A phenylalanine on a loop near the C-terminus of a cellulase from Salinibacter ruber offers an aromatic ring amid a run of prolines and aspartates. This loop, with nearby strands and an N-terminal helix, forms the site for a 76-residue helical minibinder. Nothing here is measured in a laboratory: the structures are computed, and every effect on binding is a prediction.

Target sequence: MHLSTRTTTWTRALSTALTTLLTAALMTFAAGCGGAGANGEGDGDGDQTVVPAAPTGLEATPTDGEVSLSWDAPDDAESYNVYRATESGVETTDPVAEGRTETSYADTDVENGTTYFYVVTAVADEEGDPSSETEGTPFAAPSALAGTSEDSQIQLDWSGGAGADAYNVYRSERSTDGASGDPLASGVSSASYTDESAENGTTYYYRVTSVNPEDAESNASNEVEKTPFDDPPDRP

Starting binder: MSEEEKKELRKQADKLNDLLAEVGKKFKMSVEELKELVRENREEIIEKYGIELTEEEFEELLNNPSFLNALEEAIQ

Predicted structure:
């Protein structure tokens, strides 16, 4: 066969590669929940009316559109009430969850970027005093991370996560399943970052995470692969 | 060249490098094979993939060591 046939074959390979390549990477890592403990101190045994101690170890784990709560069960608790406010000083008058028997609760009636405050009470014959207060700001991971190679630099841009206070940028010389190790840059306030430490001819892999006001870190964005190179010469 | 023209040329060079790296990785093509692919198909690359480079600019990139080293690294 002739060069014309071989050229057509390469042209079809070029077209096929671009039209059929799908770069969808969904990275989801489980958020850790606080462990349930059988701690806390109970009231004295033998009383006719049982009023449990305040729950301890209340922790909030904010994620996209959700604040997950966990706490330690005090002795004698039969159930729990969860109270929420948008300002510190949560009152125990209108629970967002009532009569829960588990030591955890996922609050999905929240908006990313709004800080929520929580206390939990334990209930037996009567409702006890509230836990210490905790807070959480639900927030989303960044998306649509894109890179542009420049001379000894990589310019990164992304869509910011709703509720993010800042971003962390991660770089590796190998493809990864998520963000790991120390970030290349932390506390980035814009949805963009320029890696000025990149070396021409080296392939880098980038991911970005959101950070909320309590310093919680989201799952990583999609991965971007870029190899920077020298600026092209000026046109004659 | 104006700063805007330099930025535009850089953008086009990056698009070409990305295109060739994807093709080279997907189809296991060498840098030399990719260079020949470009030389035989400049019009299709311009029209189909929106890469706005002159013939001279294509050749300058295909002979640019930094551009080629980046491509070589990316296709491995």
């Amino acid at each position: 066969m002739h060069l014309s046939t071989r050229t057509t074959t390469w042209t079809r390979a070029l077209s096929t590669a671009l039209t059929t390549l799908l770069t969808a990477a969904l990275m989801t890592f489980a958020a850790g929940c606080g462990g349930a403990g059988a701690n806390g101190e109970g009231d004295g045994d033998g009383d006719q009316t049982v009023v449990p101690a305040a729950p301890t170890g209340l922790e909030a784990t904010p994620t996209d559109g959700e604040v997950s709560l966990s706490w330690d069960a005090p002795d004698d608790a039969e159930s729990y009430n969860v109270y929420r406010a948008t300002e510190s000083g949560v009152e125990t008058t209108d629970p967002v969850a009532e009569g829960r028997t588990e030591t955890s609760y996922a609050d999905t009636d929240v908006e990313n970027g709004t800080t929520y405050f929580y206390v939990v009470t334990a209930v037996a014959d009567e409702e006890g005093d509230p836990s210490s207060e905790t807070e959480g700001t639900p927030f989303a991971a960044p998306s649509a991370l894109a890179g542009t190679s420049e001379d000894s630099q990589i310019q990164l841009d992304w869509s910011g996560g709703a509720g993010a206070d800042a971003y962390n940028v991660y770089r590796s010389e190998r493809s990864t399943d998520g963000a790991s190790g120390d970030p290349l840059a932390s506390g980035v306030s814009s949805a963009s970052y320029t890696d000025e430490s990149a070396e021409n001819g080296t392939t880098y892999y980038y991911r970005v995470t959101s950070v909320n006001p309590e310093d919680a870190e989201s799952n990583a964005s999609n991965e971007v692969e870029k190899t920077p190179f020298d600026d092209p010469p000026d046109r004659p | 060249m104006s700063e805007e023209e330099k930025k535009e040329l850089r953008k086009q060079a990056d698009k070409l490098n990305d295109l060739l790296a994807e093709v080279g990785k997907k189809f296991k093509m060498s840098v030399e094979e990719l260079k020949e692919l470009v030389r035989e198909n400049r019009e299709e690359i311009i029209e189909k993939y929106g890469i706005e480079l002159t013939e001279e600019e294509f050749e300058e990139l295909l002979n640019n060591p930094s551009f080629l080293n980046a491509l070589e690294e990316a296709i491995q």

The phenylalanine is target F229, and binder R10, A13, N17, F67 and A70 initially gather around it. Each step edits the incumbent, the best design so far, and is judged against it.

The first step is D14Q+E57D, and the predicted call is worse. In the incumbent, D14 on binder helix 1 hydrogen-bonds to target S149 and forms a salt bridge with K226, while E57 on helix 3 pairs with target R235. Glutamine removes one charge and aspartate shortens the reach of the other. The variant has no reliable pose, and neither edit can be blamed alone.

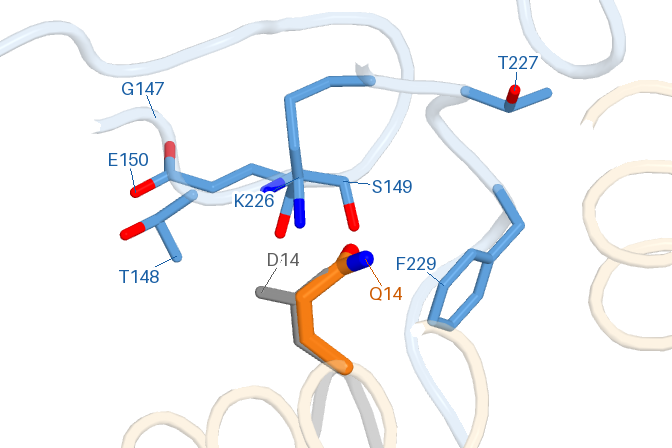
D14Q laid onto the earlier pose near target S149 and K226, with the old side chain gray, the new one orange and target residues blue. Each close-up shows one of several predicted models, with close polar atoms joined by dashes; a bond that most other predictions lack is treated as absent in the text.

The A13S variant's affinity probably sinks below the incumbent's. Binder A13, on helix 1, rests its methyl group against target F229. Serine may bring a hydroxyl to the ring without reaching a polar partner, although the modelled complex is too uncertain to show this.

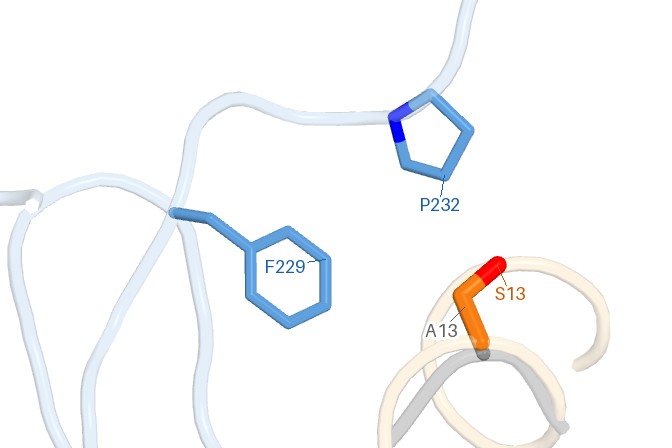
A13S beside target F229 and P232.

Under E57A, interaction with the target is expected to be disfavoured. Alanine can neither reach target R235 nor pair with its charge, and no trustworthy pose emerges. The result suggests that binder position 57 benefits from a long polar side chain.

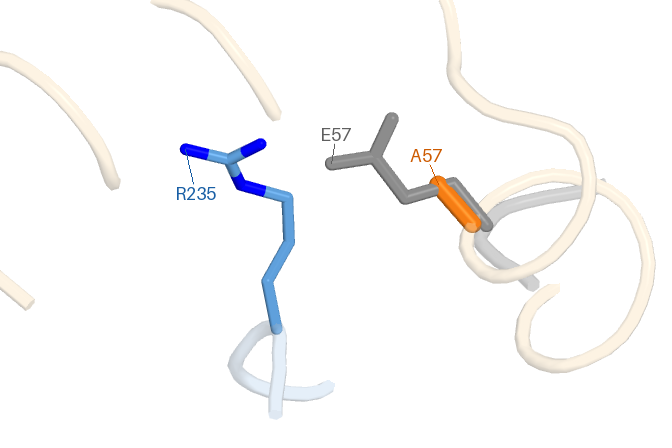
E57A beside target R235.

Probably, N17M leaves the binder holding the target much more tightly. Both side chains pack against target F229 from helix 1, but methionine replaces a polar amide with a flexible, nonpolar thioether. Better burial of the ring is the likely reason, even as binder M1 loses touch with target R235. The variant becomes the incumbent.

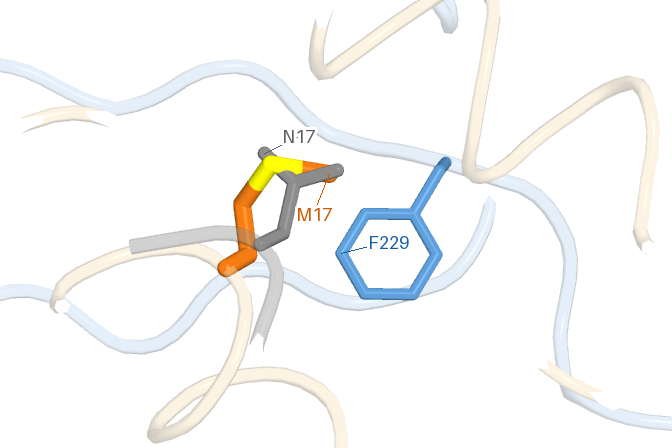
N17M beside target F229.

The K7E change is predicted to hurt binding. Neither residue at this helix 1 position touches the target consistently, so contacts do not explain the result. Added negative charge near an acidic target loop is one possibility.

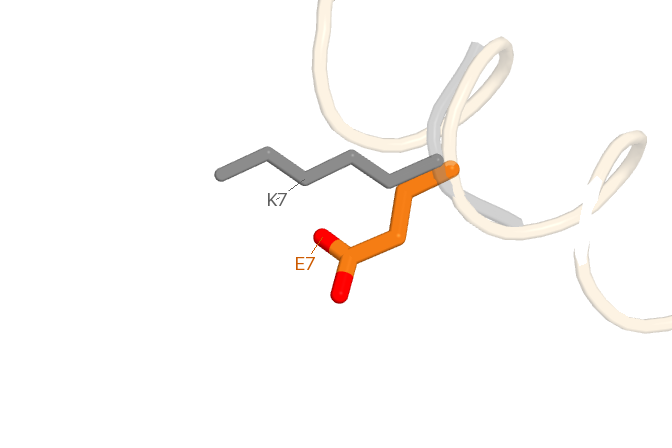
K7E, with no target residue close enough to draw.

A13R+E57R gives a predicted gain in affinity. Binder R13 keeps alanine's contact with target F229, extends to P232, and hydrogen-bonds to the backbone of D230 and D231. Binder R57 gives up the salt bridge with target R235, instead bonding to the backbone of P233 and D234 and packing on P236. Arginine suits such a loop, since its stem can lie against rings while its tip donates hydrogen bonds to carbonyls.

Nearby, binder M1 gains contacts with target P232 and D234, K6 moves from D234 to D231, and R10 lets go of S149. The credit belongs to the pair of edits, and both are carried forward.

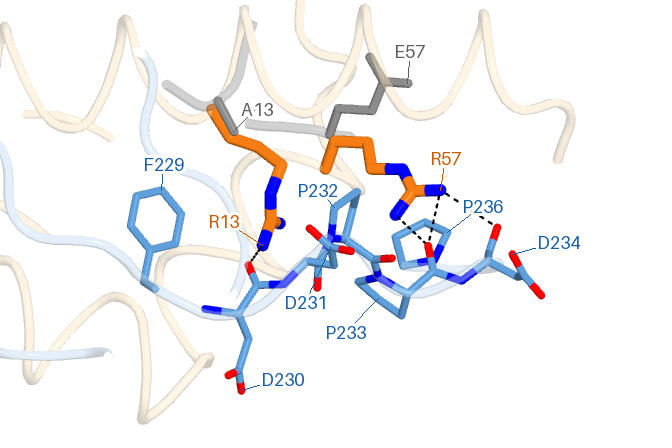
A13R+E57R along the target loop from F229 to D234, with P236.

For L9A+V23Y, the predicted call is much worse. Both positions lie on helix 1. Alanine shortens the leucine that covers target P232, while tyrosine adds bulk where valine only grazes target A13 and A17. Lost packing or crowding could be responsible, but the variant has no dependable pose to examine.

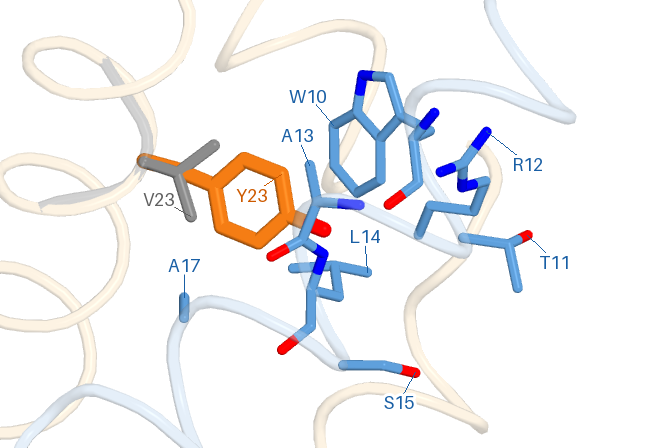
V23Y laid onto the earlier pose near target W10, A13, L14 and A17.

The L34F variant's affinity probably falls far below the incumbent's. Binder L34, on helix 2, has no persistent target contact, so no lost interaction accounts for this. The larger ring may disturb the binder's own packing, and the complex is no longer modelled with confidence.

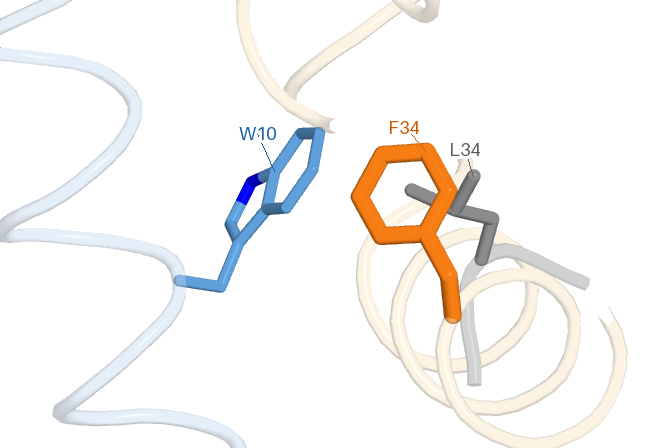
L34F near target W10.

Under E73L, the modelled interaction is strongly disfavoured. Binder E73, on helix 4, lies against target T227 at a polar patch. Leucine may be poorly suited to those surroundings, though the variant yields no credible pose to confirm it.

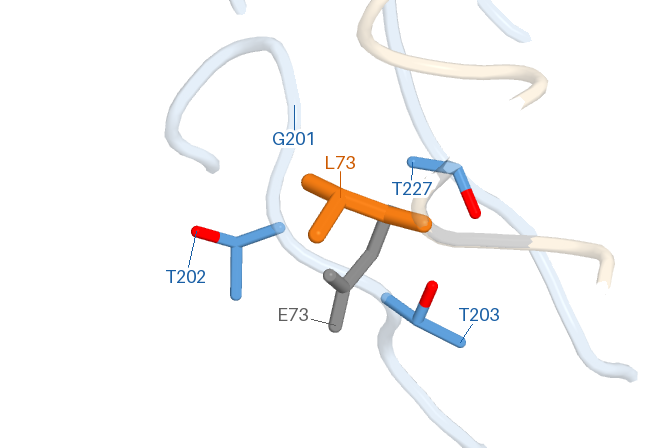
E73L laid onto the earlier pose near target G201, T202, T203 and T227.

R13Q probably loosens the binder's hold. Glutamine still packs on target F229 and P232 but lacks arginine's hydrogen bonds to the backbone of D230 and D231. Binder R10 moves in on F229 and D230, while M1 and K6 lose contacts. This single edit suggests that arginine's charged tip contributes something beyond packing.

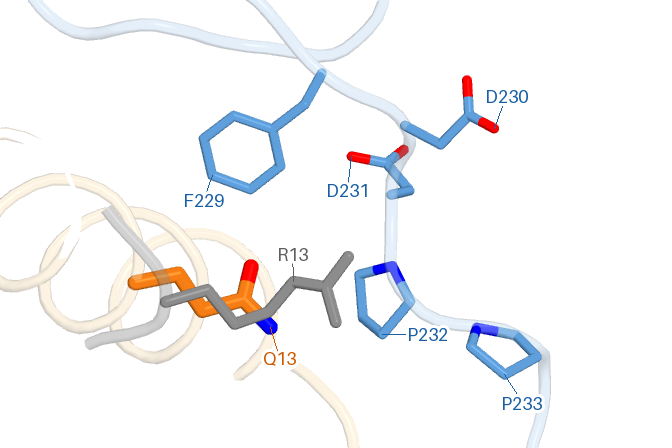
R13Q beside target F229, D230, D231 and P232.

The M1L change is expected to hurt binding badly. At the binder's N-terminus, M1 packs on target P232 and D234, and its backbone hydrogen-bonds to D234. Branched leucine may fit less well than flexible methionine, but with the pose uncertain, so large an effect remains unexplained.

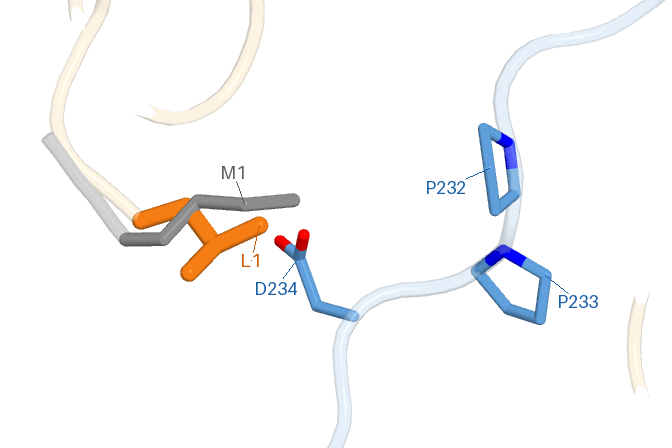
M1L beside target P232, P233 and D234.

K6R gives predicted parity. On helix 1, lysine pairs with target D231, whereas arginine pairs with D234 and bonds to the backbone of P232. Binder M1 meanwhile loses its P232 packing and its hydrogen bond to D234. The exchanges appear to cancel, and the incumbent keeps K6.

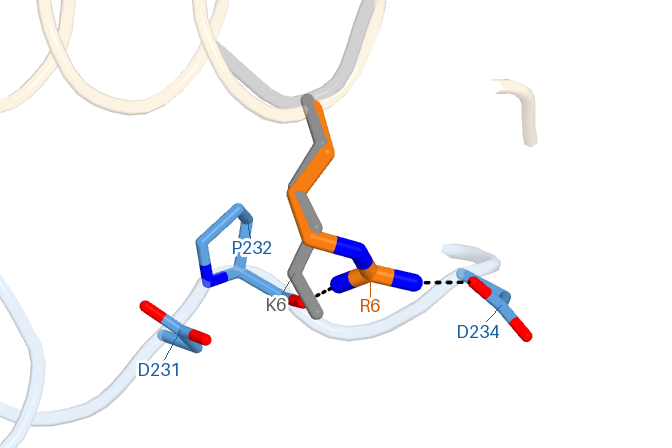
K6R beside target D231, P232 and D234.

For R10Y, the computed call is worse. Binder R10, on helix 1, packs on target E150 and forms a salt bridge with D231. Tyrosine touches both and hydrogen-bonds to D231, but offers no positive charge to this acidic pair. The pose also shifts: binder E56 pairs with target R235, R57 comes close to that same positive residue, and M1 and K6 lose contacts.

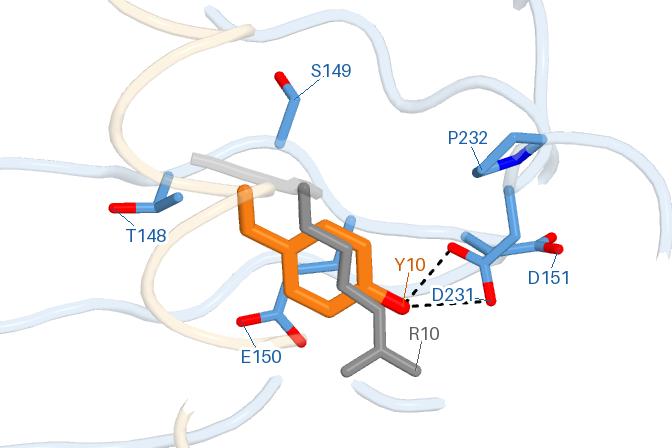
R10Y near target E150 and D231.

The K26A+R57F variant's affinity probably drops far below the incumbent's. Alanine trims a helix 1 lysine that packs on target T16, and phenylalanine cannot donate R57's hydrogen bonds to the backbone of target P233 and D234. No convincing pose remains, and the costs of the edits cannot be separated.

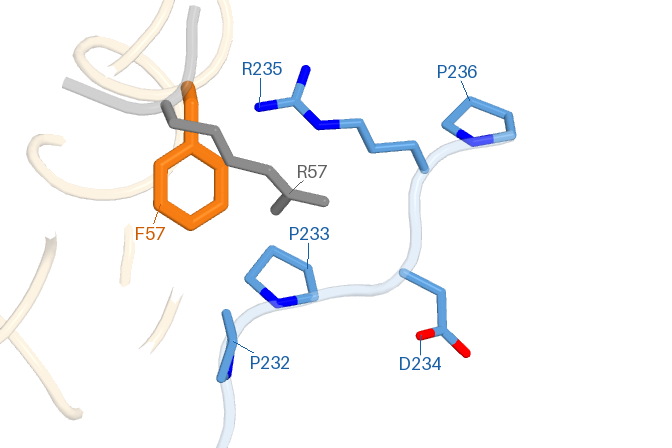
R57F beside target P232, P233, D234, R235 and P236.

Under D14S, interaction with the target is predicted to be favoured. Serine preserves the packing on target T148 and S149 and the bond to the S149 backbone, while a hydrogen bond to K226 replaces the salt bridge. A small neutral group may be easier to bury here than a carboxylate. The gain comes despite binder K6 leaving target D231 and M1 losing its hydrogen bond to D234. S14 joins the incumbent.

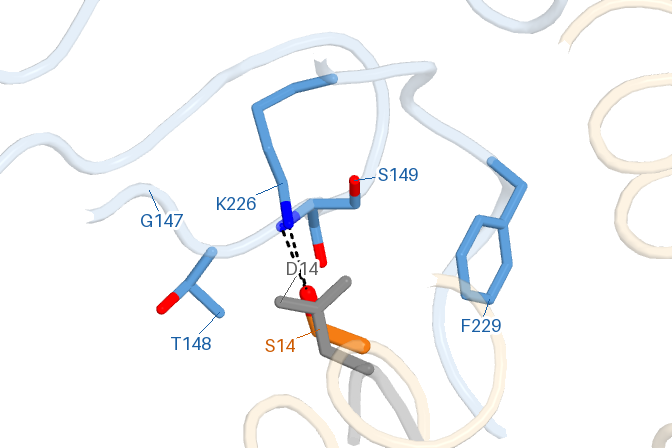
D14S beside target T148, S149 and K226.

Probably, R13Y+S14Q leaves the binder attached far less tightly. Tyrosine removes the charge with which binder R13 now pairs with target D230, and glutamine needs more room than serine against target T148 and S149. Either could matter, and the variant cannot be placed reliably.

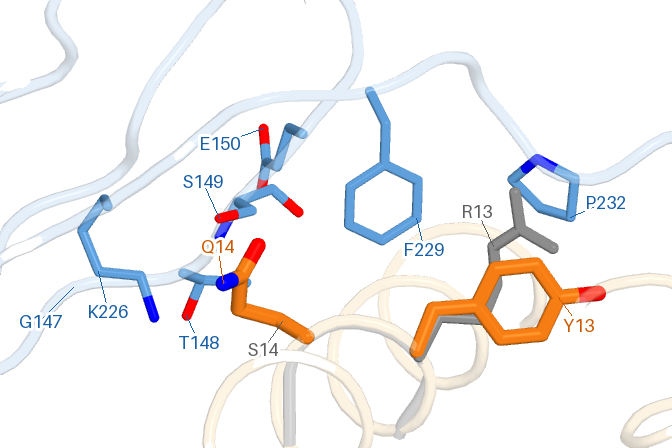
R13Y+S14Q laid onto the earlier pose near target T148, S149, K226, F229 and P232.

The R10H+R57Y change is expected to hurt binding. Histidine stays against target E150 but trades the D231 salt bridge for a hydrogen bond. Tyrosine packs on target P232 without R57's backbone bonds to P233 and D234. Binder R13 gains a salt bridge with D231 and E56 one with R235, but M1 and L9 lose their packing on the loop. The loss fits a preference for arginine, without isolating either position.

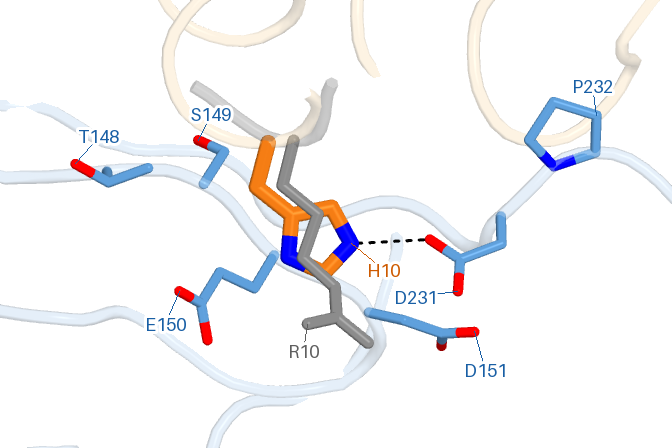
R10H near target E150 and D231.

The best design overall carries A13R+D14S+N17M+E57R. Its interface is modelled with confidence, and its predicted binding is far better than the starting binder's.

Final binder: MSEEEKKELRKQRSKLMDLLAEVGKKFKMSVEELKELVRENREEIIEKYGIELTEERFEELLNNPSFLNALEEAIQ

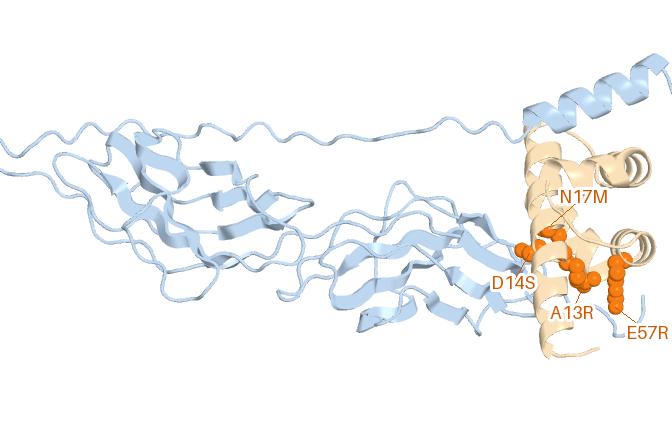
The final complex, with the target pale blue, the binder pale orange and the side chains that differ from the start as orange spheres.

The predictions favour nonpolar cover for target F229, above all methionine at binder position 17, alongside F67 and A70. Along the surrounding acidic, proline-rich loop, they favour long, positively charged hydrogen-bond donors: R10 for target D231, R13 for D230, and R57 for the backbone of P233 and D234, though position 57 has the less direct evidence. At position 14, a small neutral serine suits target S149 and K226, and at position 6 lysine and arginine serve about equally.

The predictions also favour keeping binder M1 and L9 against target P232, and E73 against T227. Binder L19, L37 and Y49 pack on target L14 or W10 in the N-terminal helix, but their contribution is untested. The changes to avoid are aromatic replacements for the interface arginines, serine or glutamine at position 13, glutamate at 7, leucine at 1 or 73, and phenylalanine at 34.